User: The target is an S1-like domain-containing RNA-binding protein from Pseudomonas.

Target sequence: MALVGRYNSLQIVKHTDFGLYLDGGADGEILLPNRYIPKDEPTEVEDWLNVFVYLDSEDKLIATTEKSKLQVGEFASLKVKD

Starting antibody Fv, numbered sequentially along each chain: VH: EVQLVESGGGLVQPGGSLRLSCAASGFTSNNGWIHWVRQAPGKGLEWVAYITVDGKYTDYADSVKGRFTISADTSKNTAYLQMNSLRAEDTAVYYCSRRFTDPYTNKRQEYWGQGTLVTVSS VL: DIQMTQSPSSLSASVGDRVTITCRASQAIITRLAWYQQKPGKAPKLLIYAASRLQSGVPSRFSGSGSGTDFTLTISSLQPEDFATYYCQSMSGLYTFGQGTKVEIK

Folding the sequences together gives this model.
Amino acid sequence: MALVGRYNSLQIVKHTDFGLYLDGGADGEILLPNRYIPKDEPTEVEDWLNVFVYLDSEDKLIATTEKSKLQVGEFASLKVKD
Amino acid sequence: EVQLVESGGGLVQPGGSLRLSCAASGFTSNNGWIHWVRQAPGKGLEWVAYITVDGKYTDYADSVKGRFTISADTSKNTAYLQMNSLRAEDTAVYYCSRRFTDPYTNKRQEYWGQGTLVTVSS
Amino acid sequence: DIQMTQSPSSLSASVGDRVTITCRASQAIITRLAWYQQKPGKAPKLLIYAASRLQSGVPSRFSGSGSGTDFTLTISSLQPEDFATYYCQSMSGLYTFGQGTKVEIK
């Protein structure tokens, strides 16, 4: 299960033109957009990534590998999801 | 000792059905990905389907989609491939493999069974 | 759908030779490629994953390289046990195999 507003180790389950889908457990598949895909790690289906999970403007779960997101959105994301 | 054993192969007429089993033993992890890969006599390898050990994620090659169904029974450590509407071109040795990727190191472990022969002929 | 094309279809080589097998993907797959070895009557064996990562227990004479659409498996000094058929496989969500490359003794 993914924890909103935190980094999670999630498994890649699908590649698409839009990015990677990660297994969010009970939250379903979580998109990691193309621009956040790390260049220096394996990103095959079955591999794991450490990603920050937050809510977008439509209240959909989304992932990023960008560290600055954690500081900006941390409290707001948790309040919205709770 | 880790083992995968396929069973359920045999001779079947076109349009018929078979269920293959992939029984696992000696695994200490409850996660992983189970794949079926087939090889027609004298031909190359063809990926058929996968299922996660927990049964949550599945996918199929286009050549079998709609005819084959993959499933898992976690209590028996066994995956199944239900093959319906069989055709002559489904004749092959069917292998199962189980893959585990460590969530911390991303190191891969991969195990294969011995294969089971399916012959689709009138 | 991703198509994987291997070259050559077969080759003859002597023990000690350097062998190079290529694989081309119809679309870019980054480094999402595996190499397998198969001997007659046996299941395939994983050699290389993520294009260049050597699987545990595989001899260091095997190496992989490439990214995008063009990939290479190299055997630096061919051994008697290396006579087999080699397959590349896309790992980019579609698990398509190449047609195989048979390495035969000269």
């Amino acid at each position: 299960m993914a924890l909103v507003g935190r980094y999670n180790s999630l498994q890649i389950v699908k590649h698409t033109d839009f990015g990677l889908y990660l297994d969010g457990g009970a939250d379903g598949e979580i998109l990691l957009p193309n621009r956040y895909i790390p260049k220096d790690e394996p990103t095959e289906v079955e591999d794991w990534l450490n990603v920050f999970v937050y809510l977008d403007s439509e209240d959909k779960l989304i992932a990023t590998t960008e560290k600055s997101k954690l500081q900006v959105g941390e409290f707001a994301s948790l309040k919205v999801k709770d | 000792e880790v083992q995968l054993v396929e069973s359920g192969g045999g001779l079947v007429q076109p349009g018929g059905s078979l269920r293959l089993s992939c029984a696992a033993s000696g695994f200490t992890s409850n996660n992983g990905w189970i794949h079926w890969v087939r090889q027609a006599p004298g031909k190359g390898l063809e990926w058929v389907a996968y299922i996660t050990v927990d049964g949550k994620y599945t996918d199929y090659a286009d050549s079998v989609k709609g005819r084959f169904t993959i499933s898992a029974d976690t209590s028996k450590n066994t995956a199944y491939l239900q093959m319906n509407s069989l055709r002559a071109e489904d004749t092959a040795v069917y292998y199962c493999s189980r893959r585990f990727t460590d969530p911390y190191t991303n190191k891969r472990q991969e195990y294969w069974g011995q294969g089971t022969l399916v012959t689709v002929s009138s | 759908d991703i198509q994987m094309t291997q070259s050559p279809s077969s080759l003859s080589a002597s023990v000690g030779d350097r062998v190079t097998i290529t694989c081309r993907a119809s679309q870019a797959i980054i480094t999402r490629l595996a190499w397998y070895q198969q001997k007659p009557g046996k299941a395939p064996k994983l050699l290389i994953y993520a294009a260049s990562r050597l699987q545990s227990g595989v001899p260091s004479r095997f190496s992989g390289s490439g990214s995008g659409t063009d990939f290479t498996l190299t055997i630096s000094s061919l051994q008697p046990e290396d006579f087999a058929t080699y397959y590349c496989q896309s790992m980019s969500g579609l698990y398509t195999f190449g047609q195989g490359t048979k390495v035969e003794i000269k």

Advisor: Every structure and binding verdict here comes from computation, not from experimental measurement.

User: What happens in the first round, with VH R99N/VL R32L?

Advisor: The pair is strongly disfavored by the calculation, so the starting design remains the baseline. In that design, VH Arg99 in CDR-H3 forms a salt bridge with target Glu46, while VL Arg32 in CDR-L1 hydrogen-bonds to target His15 and Thr43 and lies against Glu44. The variant has no reliable pose. Removing positive charge beside an acidic surface is a plausible cause, though neither mutation can be blamed individually.

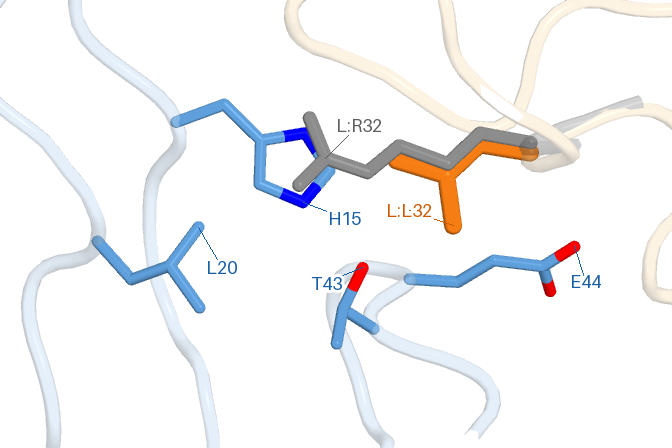
VL R32L, overlaid on the earlier design's pose near target His15, Leu20, Thr43 and Glu44, with the old side chain gray, the new one orange and target residues blue. Dashes in these pictures mark polar contacts in a single prediction; the description keeps to bonds found in a majority of the models.

User: What about VL Y95L, in CDR-L3?

Advisor: It is predicted to be harmless but no improvement, and is not kept. The tyrosine rests against target Val45 and hydrogen-bonds to Glu46, whereas leucine makes no lasting contact. VL Ser92 and Gly93 also lose their hydrogen bonds to target His15, and VH Asp54 comes close to the like-charged target Asp23. A new hydrogen bond from VH Trp33 to target Gln11 may partly compensate.

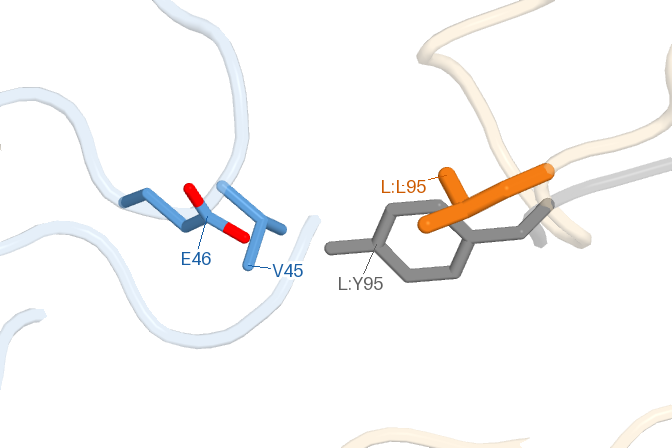
VL Y95L beside target Val45 and Glu46.

User: And VL M91A, in the same loop?

Advisor: This is predicted to strengthen binding, and it becomes the baseline. Alanine sits against target Glu44 just as methionine does. Perhaps a small side chain fits more comfortably beside that carboxylate, but the contacts don't explain the gain: hydrogen bonds actually disappear, from VL Arg32 and Ser92 to target His15 and from VH Lys56 to the backbone of target Gly25.

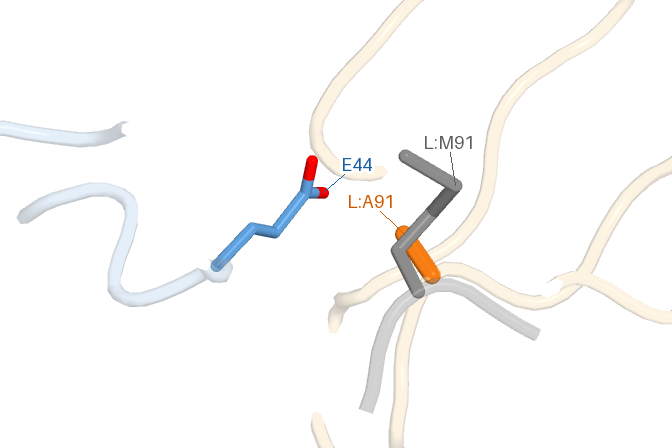
VL M91A beside target Glu44.

User: How does VH K56V fare in CDR-H2?

Advisor: Expected affinity is essentially unchanged, and the lysine stays. Its salt bridge with target Asp23 is lost, and valine makes no persistent contact in its place. That charge pair seems to contribute little, as often happens when water competes for the charged groups.

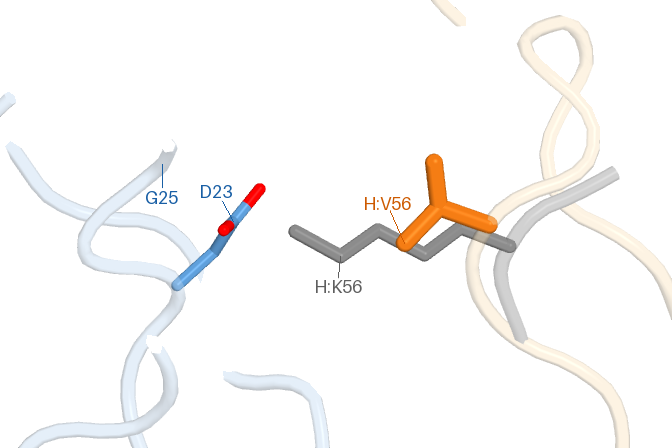
VH K56V with target Asp23 and Gly25.

User: What does VH F100L/VL L94K do?

Advisor: The calculation is indifferent to it, so the baseline stands. These positions lie in CDR-H3 and CDR-L3, but neither engages the target consistently, before or after. Elsewhere, VH Trp33 gains a hydrogen bond to target Gln11 and VH Lys56 regains its bond to the target Gly25 backbone, with no evident benefit.

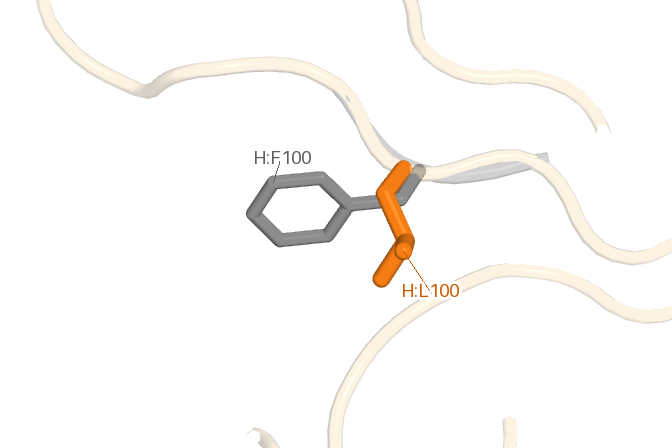
VH F100L, with no target residue near enough to draw.

User: What is the prediction for VH Y50A/D102I?

Advisor: This variant is less likely to bind, by the model, and is dropped. VH Tyr50 in CDR-H2 only grazes target Val13 and Val45, and alanine loses that contact. VH position 102 in CDR-H3 brushes target Trp48 with either side chain.

The larger changes are among the neighbors. VH Trp33 comes away from target Gln11 and Val13, and VH Tyr57 no longer lies against target Asp23, although new hydrogen bonds reach target Glu29, Glu46 and Asp47. VH Tyr50 may brace these aromatic side chains, but its effect can't be separated from that of D102I.

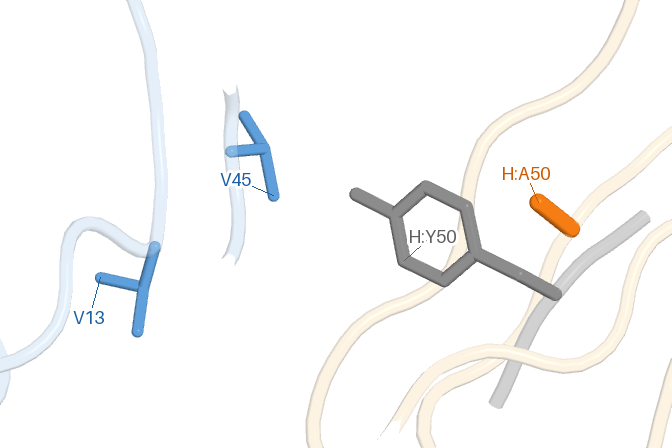
VH Y50A with target Val13 and Val45.

User: And VH Q109T/VL L94K?

Advisor: The pair is predicted to be neutral and is not carried forward. Neither VH position 109 in CDR-H3 nor VL position 94 holds a contact with the target in either design, which fits the lack of effect.

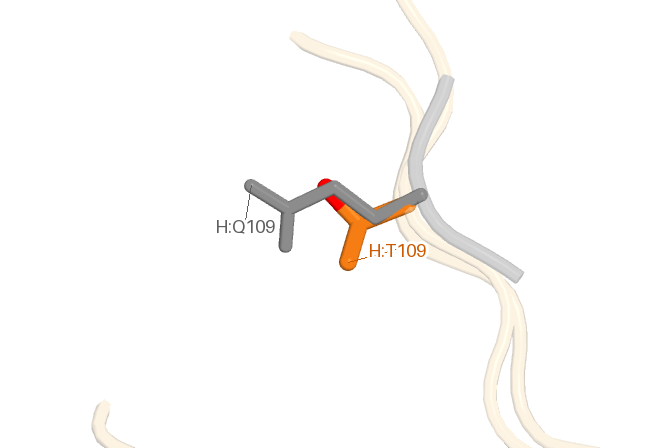
VH Q109T, with no target residue within drawing range.

User: The next round is VH T101H/N106Y/R108K, all in CDR-H3. What follows?

Advisor: Together they are expected to reduce affinity, so the baseline is retained. VH His101 keeps the threonine's backbone hydrogen bond to target Trp48 and adds bonds to Glu46 and Asp47. However, VH Asn106 lies against target Trp48 and hydrogen-bonds to its backbone, and tyrosine does neither. VH Arg108 forms salt bridges with target Glu44 and Asp47, while lysine here reaches only Glu44. VH Arg99 also stops nestling against target Glu46. The loosened hold around target Trp48 and Asp47 may outweigh the new bonds, though no single mutation is isolated.

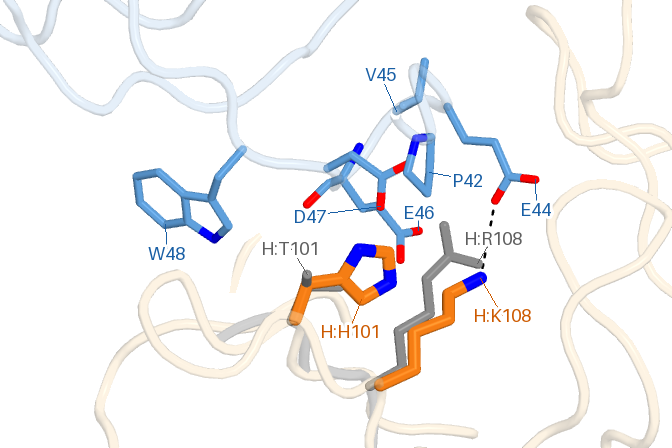
VH T101H/R108K with target Pro42, Glu44, Val45, Glu46, Asp47 and Trp48.

User: What about VH Y57M alone?

Advisor: The model predicts a large weakening of binding, and the mutation is rejected. In the baseline, this CDR-H2 tyrosine lies across target Val13 and Asp23. With methionine, no dependable pose emerges. A flat ring with a polar tip suits adjoining hydrophobic and acidic residues, and a flexible thioether probably cannot stand in for it.

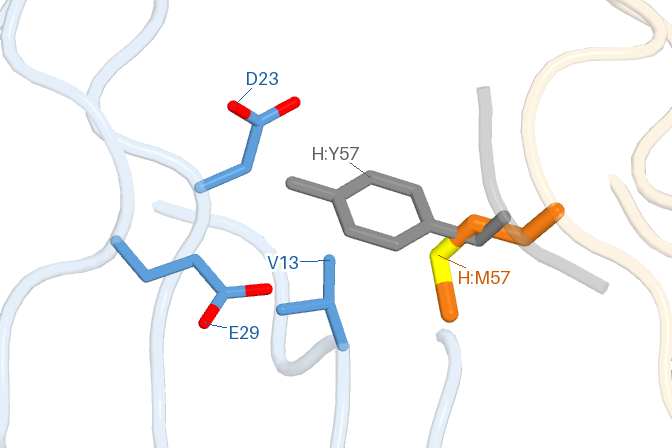
VH Y57M with target Val13, Asp23 and Glu29.

User: And VL R32H?

Advisor: It is disfavored by the calculation, so arginine stays. Histidine still touches target His15 and Glu44 and still hydrogen-bonds to the side chain and backbone of Thr43, although VL Ala50 slips off target Pro42. With the local contacts so similar, one possible explanation is charge: histidine is mostly neutral, and arginine better complements target Glu44.

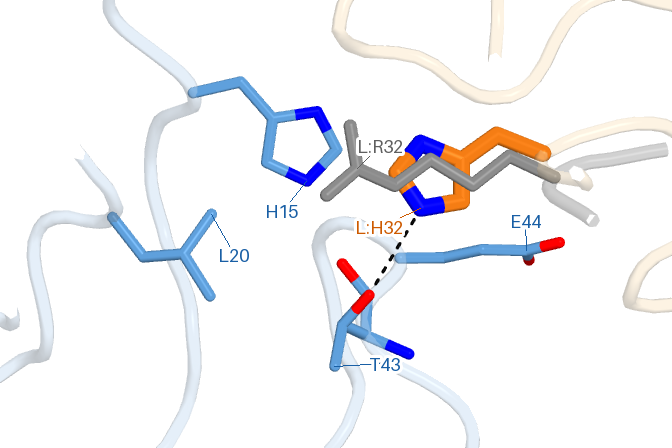
VL R32H with target His15, Leu20, Thr43 and Glu44.

User: How does VH Y57M/P103W do?

Advisor: It is predicted to be very harmful and is discarded. In the baseline, VH Tyr57 covers target Val13 and Asp23, while VH Pro103 in CDR-H3 rests on target Trp48 and makes a backbone hydrogen bond to Ser9. The variant cannot be placed with confidence. Y57M alone already has that effect, so this says little about tryptophan at VH position 103.

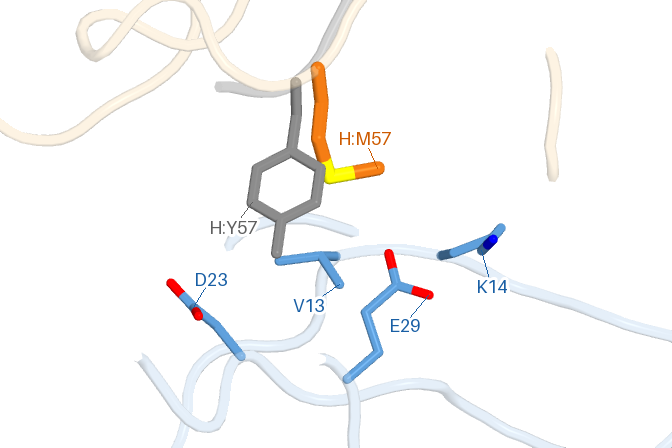
VH Y57M with target Val13, Lys14, Asp23 and Glu29.

User: What comes of VH S29D/R108K/Q109T?

Advisor: The combination is expected to enhance affinity and becomes the new baseline. VH position 29 in CDR-H1 and position 109 make no stable target contact before or after. VH Lys108 keeps the salt bridge with target Asp47 and gives up the one with Glu44. Hydrogen bonds appear from VH Trp33 to target Gln11, from VH Lys56 to the target Gly25 backbone, and from VL Tyr95 to the target Val45 backbone.

In the earlier, disfavored variant containing R108K, the lysine pairs with target Glu44 instead, so Asp47 may be the more useful partner. Still, the credit belongs to the whole set.

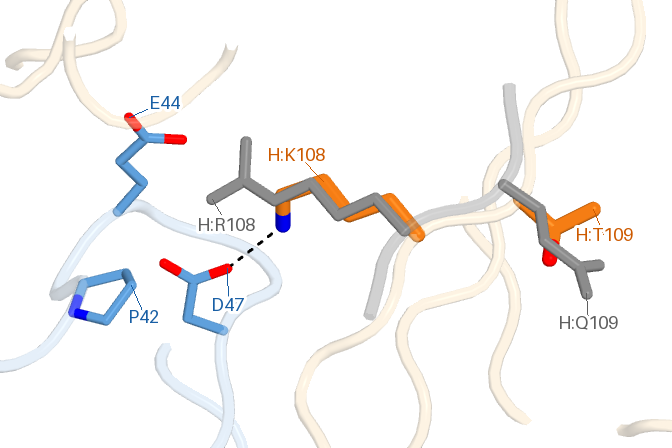
VH R108K/Q109T with target Pro42, Glu44 and Asp47.

User: And VH T101Y/D102S?

Advisor: By the model, this variant is far less likely to bind, and it is set aside. In the baseline, VH Thr101 fits against target Trp48 and hydrogen-bonds to it through the backbone, while VH Asp102 only skims it. No credible pose remains after the change. A bulky tyrosine might disrupt that close approach, or the aspartate might help shape the loop. Each position has also been changed in an earlier disfavored combination, but never alone.

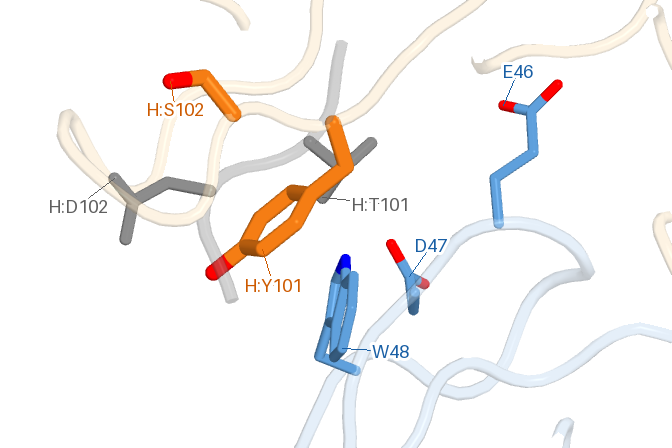
VH T101Y/D102S with target Glu46, Asp47 and Trp48.

User: What about VH T52S/VL L94K?

Advisor: This pair is favored by the calculation and is adopted as the baseline. Neither VH position 52 in CDR-H2 nor VL position 94 has a sustained target contact, before or after. Hydrogen bonds are lost from VH Trp33 to target Gln11, from VH Lys56 to target Gly25 and from VL Ala50 to target Glu44, so the contacts don't account for the gain. L94K appears earlier in neutral pairs, which hints at T52S, but those have different backgrounds and T52S is not tested alone.

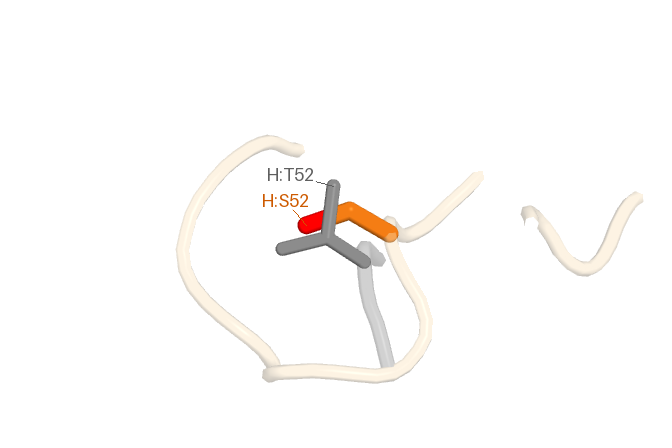
VH T52S, with no target residue close enough to show.

User: How is VH W33E/Y57K/VL A50Q judged?

Advisor: It is expected to reduce affinity sharply and is not kept. In the baseline, VH Trp33 in CDR-H1 spans target Gln11, Val13, Val45 and Glu46. VH Tyr57 lies on target Val13 and hydrogen-bonds to Asp23, and VL Ala50 in CDR-L2 touches target Pro42. The variant yields no trustworthy pose. Replacing the rings with charged side chains probably leaves the target's valines poorly covered, and glutamate could repel target Glu46. The share of each mutation is unknown.

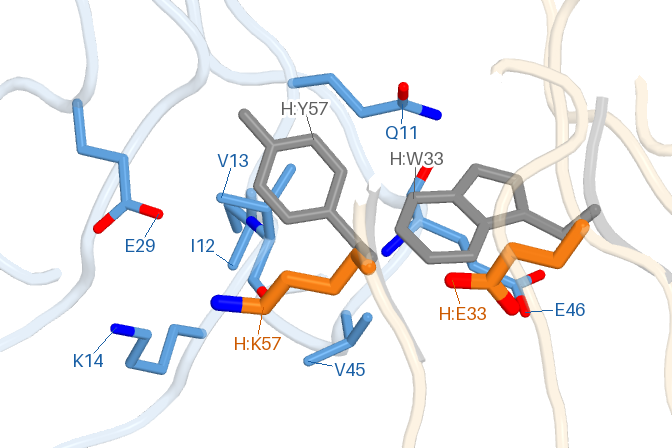
VH W33E/Y57K, overlaid on the earlier design's pose, with target Gln11, Val13, Glu29, Val45 and Glu46.

User: And VH Y50H/P103L/VL R32K?

Advisor: These are predicted to weaken binding, so the baseline holds. VH His50 remains marginal, brushing target Val45 and Glu46 where tyrosine brushes Val13 and Val45. VH Leu103 touches target Ser9 and Trp48 but lacks the proline's backbone hydrogen bond to Ser9, and VH Asn106 shifts from the side of target Trp48 toward Asp47. VL Lys32 keeps the positive charge and stays against target His15 and Glu44, yet loses the hydrogen bonds to Thr43. Arginine may be useful for combining charge with hydrogen bonding, though any of these mutations could contribute.

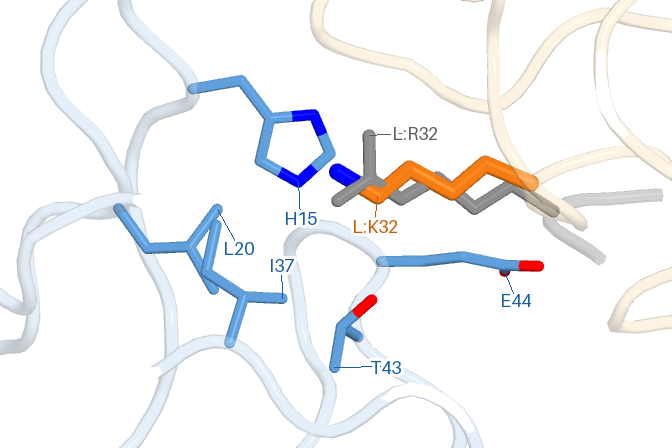
VL R32K with target His15, Leu20, Ile37, Thr43 and Glu44.

User: Which design is best overall?

Advisor: It is the one carrying VH S29D/T52S/R108K/Q109T and VL M91A/L94K. It is far more likely to bind than the starting design, by the model, although its predicted interface is only moderately confident.

Final sequences: VH: EVQLVESGGGLVQPGGSLRLSCAASGFTDNNGWIHWVRQAPGKGLEWVAYISVDGKYTDYADSVKGRFTISADTSKNTAYLQMNSLRAEDTAVYYCSRRFTDPYTNKKTEYWGQGTLVTVSS VL: DIQMTQSPSSLSASVGDRVTITCRASQAIITRLAWYQQKPGKAPKLLIYAASRLQSGVPSRFSGSGSGTDFTLTISSLQPEDFATYYCQSASGKYTFGQGTKVEIK

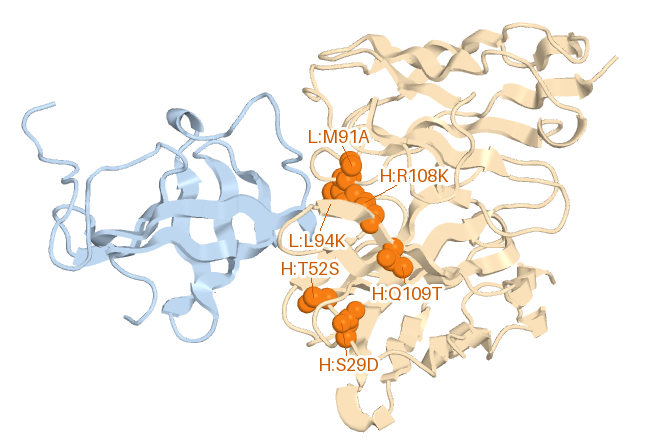
The whole final complex, with the target pale blue, the binder pale orange and side chains that differ from the start as orange spheres.

User: So what does this target want from a binder?

Advisor: The predictions favor aromatic cover for the target's Val13 and Val45 patch, from VH Trp33 and Tyr57. The case for VH Tyr57 is clearest, because it is changed alone. Around target Trp48, they favor keeping the compact VH Thr101, Pro103 and Asn106, whose hydrogen bonds involve backbone atoms, though that evidence comes from combinations.

The target's acidic stretch appears to suit positive and hydrogen-bonding side chains: VL Arg32 by Thr43 and Glu44, VH Lys108 at Asp47, and VH His35 at Glu46. Small alanine is preferred to methionine at VL position 91. VH Lys56 and VL Tyr95 look replaceable, and VH Arg99 has an uncertain role, with no steady contact in the final model.

The calculations argue against removing the VH Trp33 and Tyr57 rings, replacing VL Arg32, or adding bulk around target Trp48, and they suggest caution with VH Tyr50 despite its light contact. Extra hydrogen bonds alone are a poor guide to what they favor.